# Mutating a minibinder against a Crenobacter chagasin-domain protein

The target was the proteinase inhibitor I42 chagasin domain-containing protein from Crenobacter.

Target sequence: MDIWKPGSLLLLASILAGCASAPPRQEAGAQRTPGAGVVLSEADNGLAVSLAPSQALLVELPAQPSTGYGWSWRMRGSALLEADGEPVFLPEKPGLAGGRGLEQWTLRARTRGQGVLVFEYRRPWEGGVPLRELSFPVRVD

Starting binder: QFTAEELFSEEGLRRIRRLVRDNPEARKPFEWIVRQYRASSPAGRQRIALMMQALYREMEAQARAQ

The two are predicted to dock like this:
């Protein structure tokens, strides 16, 4: 009867994983080009990122939401970043139900400092260890 | 058989309520999903709707395994 009891049914707040503000470590993001943001992918896991105040950070991660899995994020250490809008899903092949694609987050630096940006991939209604975890040290100055 | 968007129609939500009645532990996940969907713009809703479909299929399949 209790086939519904993955404890994770209680973990709905991960999509509401908030804006937070503050960090990073010394690392060059791209040369600061007007209008250009820093873009991270899964391959950049562990890469330290430097942002100016108000600079956008685009994070594009592999996803297949038809499995119920989605990304959520938080800051470890100082809270430097805020979500700039909601995440969107970009299908790899438009029109294919249940296909793979990219989950795209836009974050924005709000407070100077250092911290670690953590992304976790799980079904939001399930608890426990995420299927994937990525970390990016971040500095805003 | 419901598309992701059809699950948020009146008929889709009635079916979800029946599944929750039979499986009360699914209530909070479905309520959370509906809340996220209503709070999202059309661009953000695609991801939420696919996640709804995944939860619905999982709960429906578990109910049939009885």
């Amino acid at each position: 009867m209790d086939i519904w009891k993955p404890g994770s049914l209680l973990l709905l707040a991960s999509i509401l994983a908030g804006c937070a503000s503050a960090p990073p470590r010394q690392e060059a993001g791209a040369q600061r080009t007007p209008g250009a943001g820093v873009v991270l992918s899964e391959a950049d896991n562990g890469l330290a990122v430097s942002l100016a105040p108000s600079q956008a950070l685009l994070v594009e991660l592999p996803a297949q939401p038809s499995t119920g899995y989605g990304w959520s994020w938080r800051m470890r250490g100082s809270a430097l970043l805020e979500a700039d809008g909601e995440p969107v899903f970009l299908p790899e092949k438009p029109g294919l139900a249940g296909g793979r694609g990219l989950e795209q987050w836009t974050l924005r630096a709000r407070t100077r400092g250092q911290g670690v940006l953590v992304f976790e991939y799980r079904r939001p209604w399930e608890g426990g260890v995420p299927l994937r975890e990525l970390s990016f040290p971040v500095r805003v100055d | 058989q419901f598309t992701a968007e059809e699950l948020f129609s009146e008929e889709g939500l009635r079916r979800i309520r029946r599944l929750v009645r039979d499986n009360p532990e699914a209530r909070k996940p479905f309520e959370w999903i509906v809340r996220q969907y209503r709070a999202s713009s059309p661009a953000g809703r695609q991801r939420i709707a696919l996640m709804m479909q995944a939860l619905y299929r999982e709960m429906e399949a578990q109910a049939r395994a009885q």

Every structure and every effect on binding described here was a computed estimate, and none was measured.

1. The first variant combined Leu50→Phe, Met51→Asn and Leu55→Trp, and predicted affinity was far lower than for the parent, the starting binder. All three sat on the binder's fourth helix. Leu50 had rested against the target's Pro65 and Phe89, Met51 against its Gly68, Pro124 and Trp125, and Leu55 against that same tryptophan. The variant could not be placed with confidence. Two bulky rings and a short polar side chain may have spoiled a largely nonpolar fit, though no one mutation could be blamed.

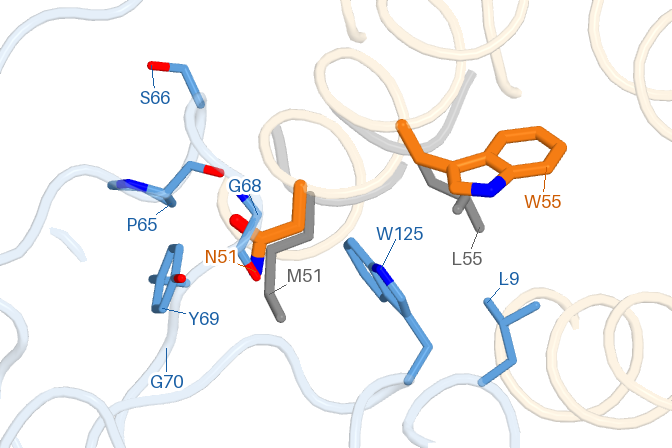
Met51→Asn and Leu55→Trp are laid onto the parent's pose near the target's Pro65, Gly68 and Trp125, with old side chains gray, new ones orange and target residues blue. Dashes in these pictures mark polar contacts in a single prediction; only those that persist from model to model count as bonds in the text.

2. Glu25→Thr left predicted affinity about where it was. In the parent, this glutamate on the third helix lay near the target's Asp2, another negative charge. The pose shifted, and threonine found no lasting partner. Removing a likely repulsion was not enough here, and the parent stayed.

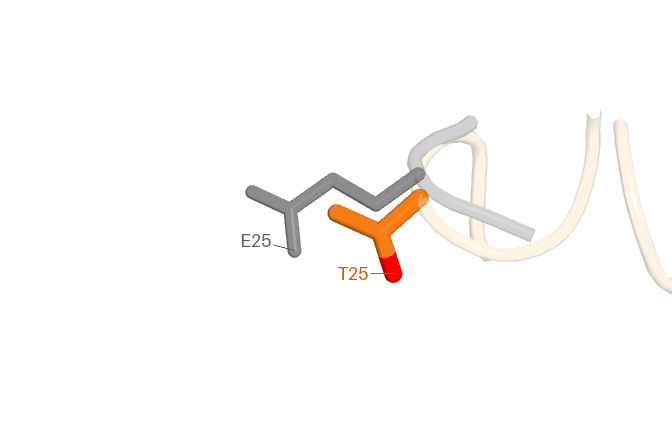
Glu25→Thr is shown with the parent laid onto the new pose, and no target residue close enough to draw.

3. With Arg57→His, the modelled interaction was again essentially unchanged. Arginine had reached from the fourth helix to hydrogen-bond with the backbone of the target's Ser66, whereas the shorter histidine made no steady contact in a shifted pose. That bond apparently contributed little, and the mutation was not kept.

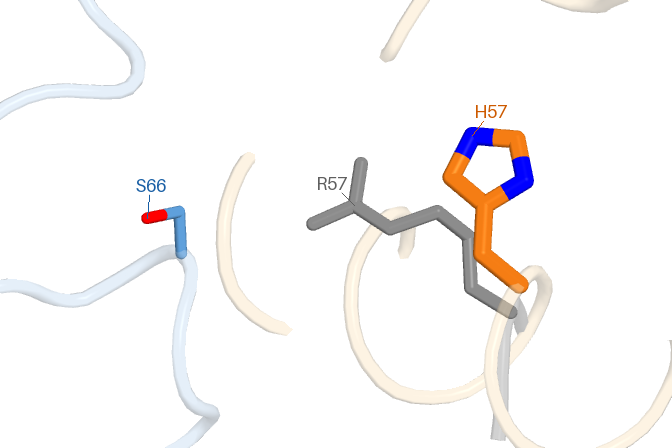
Arg57→His is shown beside the target's Ser66.

4. Pro29→Ile, Gly44→Tyr and Leu50→Val together gave a large predicted loss. Pro29, on the third helix, had leaned on the target's Leu9 and Trp125, while the backbone of Gly44, on the fourth, had hydrogen-bonded to the target's Glu86. No reliable pose emerged. Added bulk at either site could have crowded the interface, or valine could have fallen short of the Pro65 and Phe89 patch that leucine covered on the target.

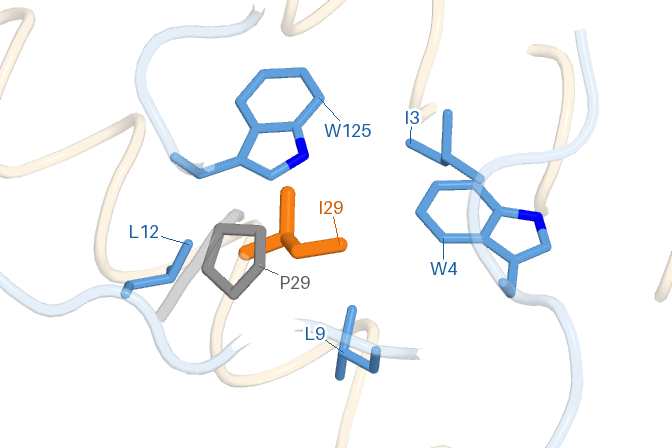
Pro29→Ile is shown with the target's Trp4, Leu9, Leu12 and Trp125.

5. The next variant carried Asn23→Asp, Leu50→Gln and Gln62→Glu, and the modelled interaction got much weaker. The binder's Asn23 had been a loop residue without a steady partner, and its Gln62 had only grazed the target's Ile3. Putting a polar amide in place of leucine against the target's Pro65 and Phe89 was therefore the natural suspect. However, the pose was uncertain, and the two new negative charges could also have mattered.

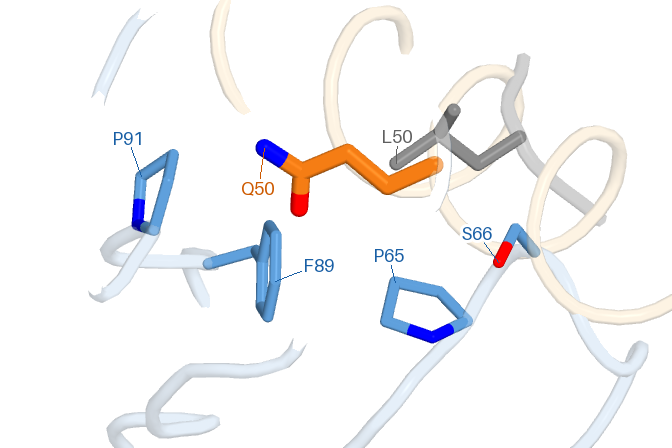
Leu50→Gln is laid onto the parent's pose near the target's Pro65, Ser66 and Phe89.

6. For Asn23→His, Ala26→Ile and Ser40→Pro, predicted affinity was lower. Neither 23 nor 26 held the target before or after, and proline lost the faint contact that the loop serine had made with the target's Glu86. As the pose shifted, the binder's Leu13 and Arg17 picked up contacts with the target's Trp4, Lys5 and Leu9. Meanwhile the binder's Ile33 left the target's Trp125, Gly44 lost its bond to Glu86, and Leu50 left Phe89. The new contacts near the target's N-terminus seemed a poor exchange.

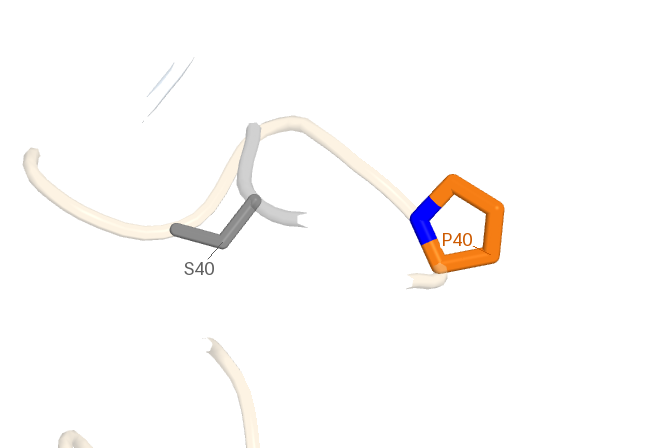
Ser40→Pro is shown with the parent laid onto the new pose, and no target residue within drawing range.

7. A large predicted loss followed Asn23→Leu, Ala54→Gln and Gln62→Trp. Of the three original residues, only Ala54 had been firmly in the interface, its methyl group lying against the target's Thr67. Glutamine may have needed more room than that spot on the fourth helix offered. With no dependable pose and two other mutations present, this remained a guess.

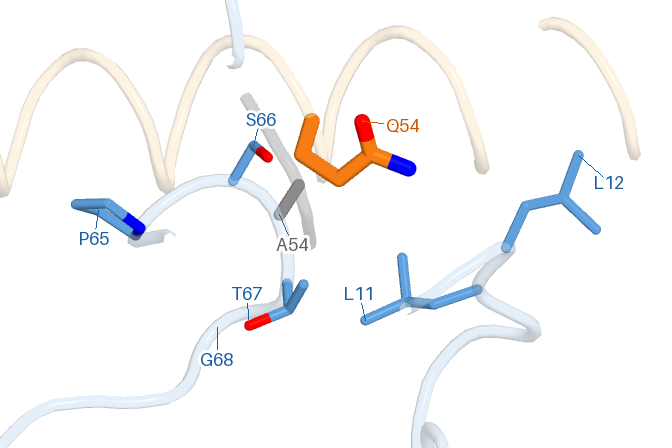
Ala54→Gln is shown with the target's Pro65, Ser66, Thr67 and Gly68.

8. Glu25→Tyr alone made the modelled interaction far weaker. Like threonine, tyrosine removed the negative charge near the target's Asp2, but this time the binder had no convincing placement. Since threonine had been tolerated, the size of the aromatic ring was a likelier cause than the missing charge.

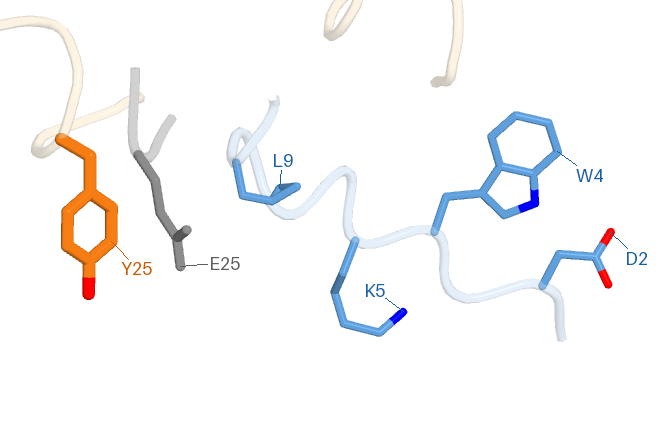
Glu25→Tyr is shown with the target's Asp2, Trp4, Lys5 and Leu9.

9. Pro29→Glu brought a steep fall in predicted affinity. Proline had offered a compact, nonpolar ring to the target's Leu9 and Trp125, and the glutamate variant did not settle into a trustworthy pose. A longer, charged side chain was probably a poor match for those neighbors, which offered nothing to balance the charge.

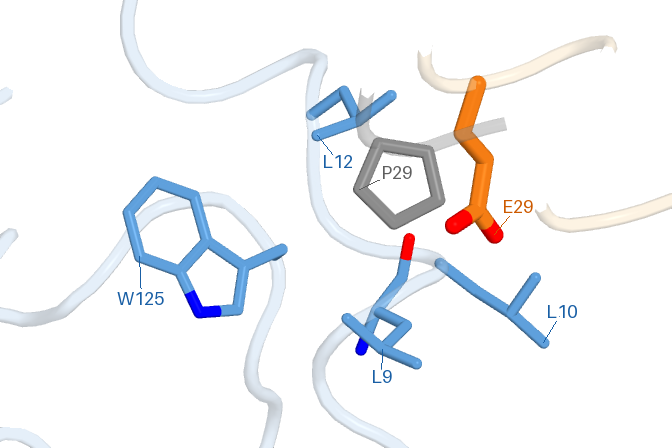
Pro29→Glu is laid onto the parent's pose near the target's Leu9, Leu12 and Trp125.

10. Pro29→Gly gave a predicted gain and became the new parent. Glycine gave up proline's packing and only brushed the target's Pro124 and Trp125, but the binder shifted. Its Ile33 now also reached the target's Pro124, and its Arg47 formed a salt bridge with the target's Glu103. In exchange, the binder's Gly44 lost its bond to Glu86 and Leu50 moved off Phe89. Removing the side chain may have let the third helix settle better against the target, which would also fit the losses in the variants with isoleucine or glutamate here.

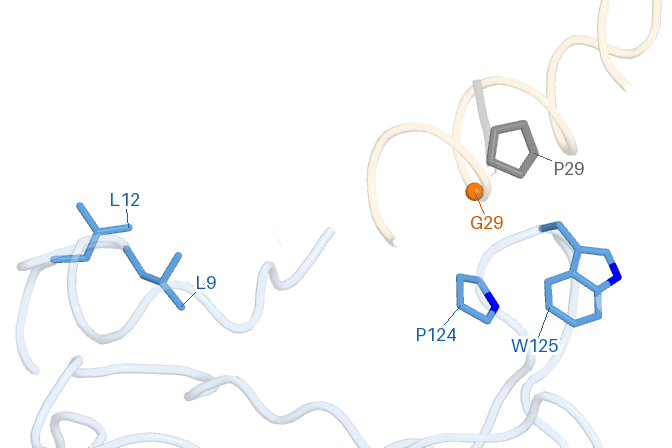
Pro29→Gly is shown with the target's Leu9, Leu12, Pro124 and Trp125.

11. On the Gly29 parent, Glu25→Asn, Arg35→Val and Arg47→Leu sharply lowered predicted affinity. The binder's Glu25 had by now been skimming the target's loop from Pro124 to Gly127, and Arg35 had no steady partner. Arg47, on the fourth helix, had lain against the target's Pro65 and Phe89 while pairing with its Glu103. Leucine could supply nonpolar surface but neither the reach nor the charge. That was a plausible cause, though it was not isolated and the variant's pose was unresolved.

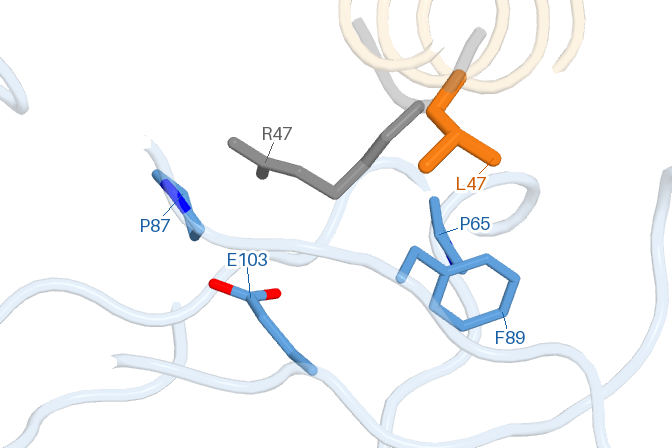
Arg47→Leu is laid onto the parent's pose near the target's Pro65, Phe89 and Glu103.

12. The modelled interaction got far weaker with Ile33→Val, Arg35→Val and Met51→Gln, and no confident pose was found. In the parent, Ile33 had covered the target's Pro124 and Trp125, and Met51 had fitted among its Pro65, Gly68 and Pro124. Trimming one nonpolar side chain and making the other polar may have loosened the center of the interface. Arg35→Val, shared with the previous variant, could not be ruled out either.

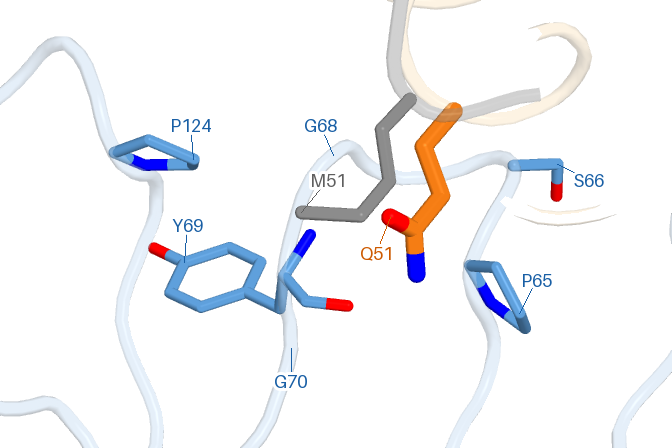
Met51→Gln is laid onto the parent's pose near the target's Pro65, Gly68 and Pro124.

13. Glu11→Arg, Leu50→Glu and Met51→Tyr produced a large predicted loss. The binder took a different pose, and position 11, on its second helix, stayed out of contact. Tyr51 hydrogen-bonded to the backbone of the target's Pro65 and Gly68 and pressed against its Gly68, Pro124 and Trp125. Glu50, however, kept none of leucine's packing on the target's Pro65 and Ser66. The new hydrogen bonds did not rescue the variant, and tyrosine's own effect could not be separated from the rest.

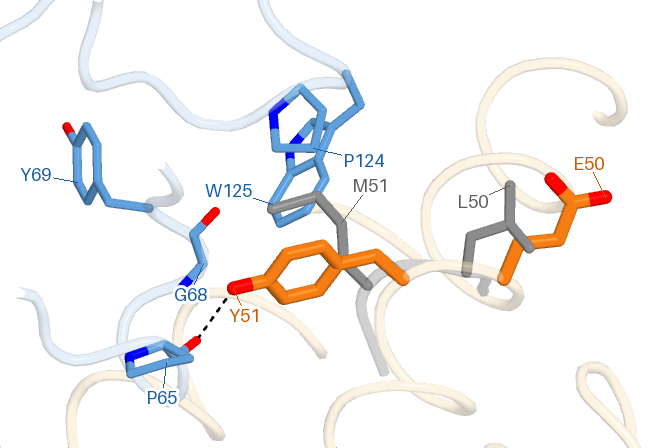
Met51→Tyr and Leu50→Glu are shown with the parent laid onto the new pose, near the target's Pro65, Gly68, Pro124 and Trp125.

14. With Arg47→Trp as the only mutation, predicted affinity was much lower. Tryptophan still packed against the target's Pro65 and Phe89 and added Pro87, but it lost both the packing and the salt bridge with Glu103. The pose shifted, so that the binder's Ser40 bonded to the target's Glu86 while Leu50 slipped off Ser66 and Met51 off Gly68. A rigid ring apparently could not replace a flexible chain whose positive tip suited the nearby glutamate.

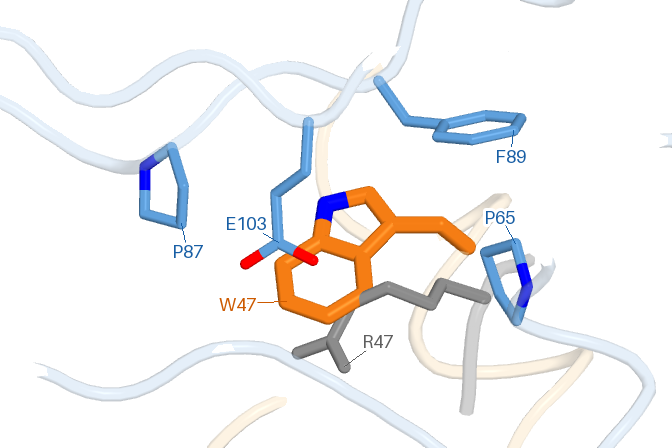
Arg47→Trp is shown with the target's Pro65, Pro87, Phe89 and Glu103.

15. Gln36→Met resulted in a large predicted loss. This glutamine on the third helix had no steady contact with the target, and the methionine variant could not be positioned reliably. The contacts did not explain the result.

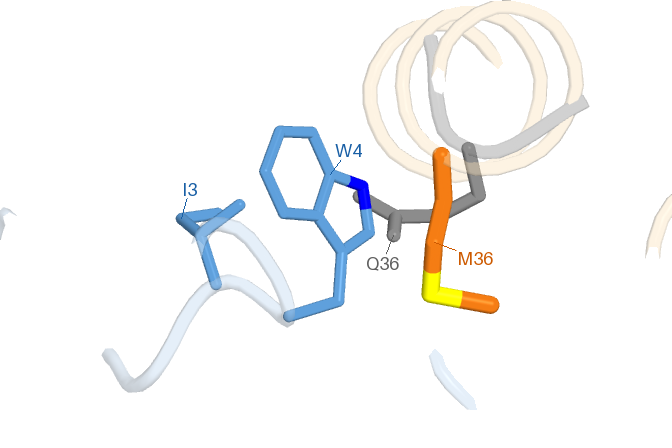
Gln36→Met is laid onto the parent's pose near the target's Ile3 and Trp4.

16. Glu25→Thr, now made on the Gly29 parent, raised predicted affinity and was carried forward. Where glutamate had only skimmed the target's loop, threonine packed against its Glu126. A small, neutral side chain could presumably approach that acidic residue more easily than another acid could. The same mutation had made no difference in the starting binder, where position 25 faced the target's Asp2, so its value seemed to depend on the pose that came with Gly29.

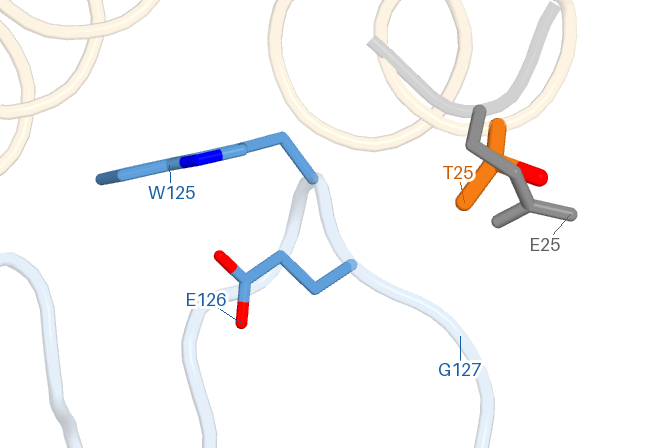
Glu25→Thr is shown with the target's Trp125, Glu126 and Gly127.

17. Leu55→Ser, on the parent with Thr25 and Gly29, left the modelled interaction far weaker. Leucine had lain against the target's Trp125, and with serine the pose became uncertain. A short hydroxyl side chain offers little surface to an indole ring, so this single mutation suggested that nonpolar contact here helped hold the complex together.

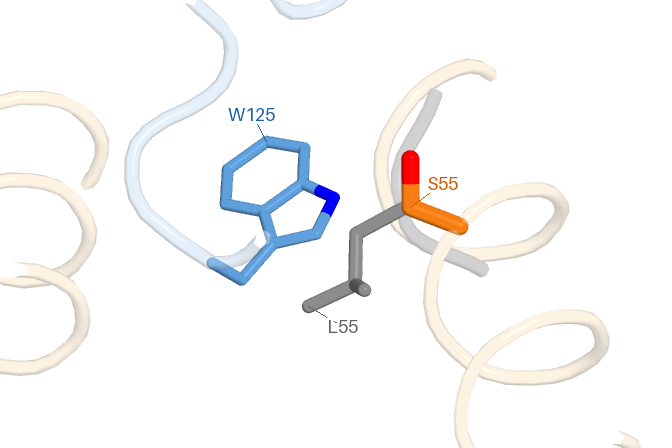
Leu55→Ser is shown beside the target's Trp125.

18. Ser9→Thr, Arg14→Ala and Ala54→Gly together gave a predicted gain, and all three were kept. Positions 9 and 14, in a loop and the second helix, had no steady target contact before or after. Ala54 had touched the target's Trp125 in this parent, whereas glycine just grazed its Ser66. In the shifted pose, the binder's Trp32 and Met51 both reached Trp125, and its Leu50 moved off Ser66 and regained Phe89. The binder's Ile33 left the target's Pro124, and Arg47 lost its salt bridge while still packing against Glu103. Dropping the methyl group may have made room for larger side chains around the target's tryptophan, but glycine was never tried alone.

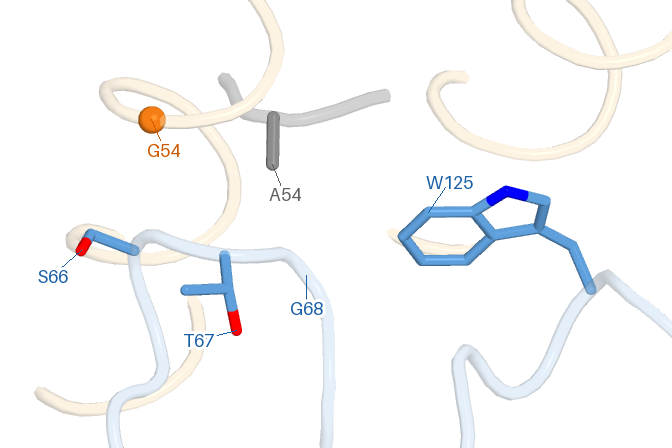
Ala54→Gly is shown with the target's Ser66, Thr67, Gly68 and Trp125.

This last variant was the best overall, with a confidently modelled interface and far higher predicted affinity than the starting binder. It carried Ser9→Thr, Arg14→Ala, Glu25→Thr, Pro29→Gly and Ala54→Gly.

Final binder: QFTAEELFTEEGLARIRRLVRDNPTARKGFEWIVRQYRASSPAGRQRIALMMQGLYREMEAQARAQ

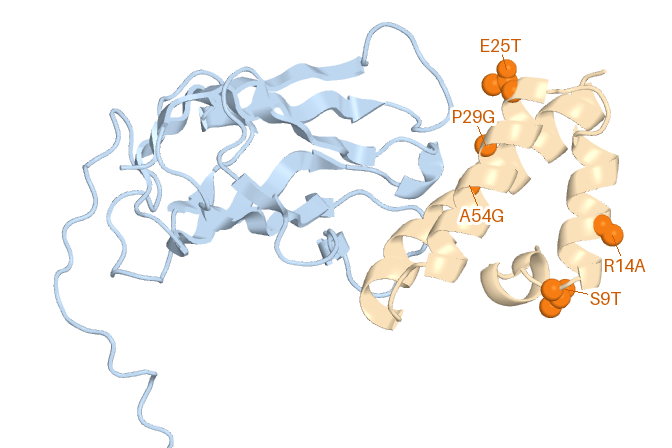
The whole final complex is shown with the target pale blue, the binder pale orange and the side chains that differ from the start as orange spheres.

The predictions favored a nonpolar center, with the binder's Trp32, Ile33, Met51 and Leu55 gathered around the target's Pro124 and Trp125. Beside it, the binder's Leu50 and the long, positive Arg47 covered the target's Pro65 and Phe89, with arginine also reaching Glu103. At the edges, the binder's Ser41 hydrogen-bonded to the target's Glu86 and its Glu58 formed a salt bridge with Arg123, although neither was tested by mutation. Small residues were preferred nearby: glycine at 29, threonine at 25 once that glycine was present, and possibly glycine at 54.

The predictions argued against an aromatic ring at binder positions 25 or 47, an acid at 29, a small polar residue at 55 and, for no clear reason, methionine at 36. Every replacement of Leu50 or Met51 also came with a large predicted loss, though always alongside other mutations. Overall, they favored keeping the large side chains that gripped the target and leaving those side chains room to settle.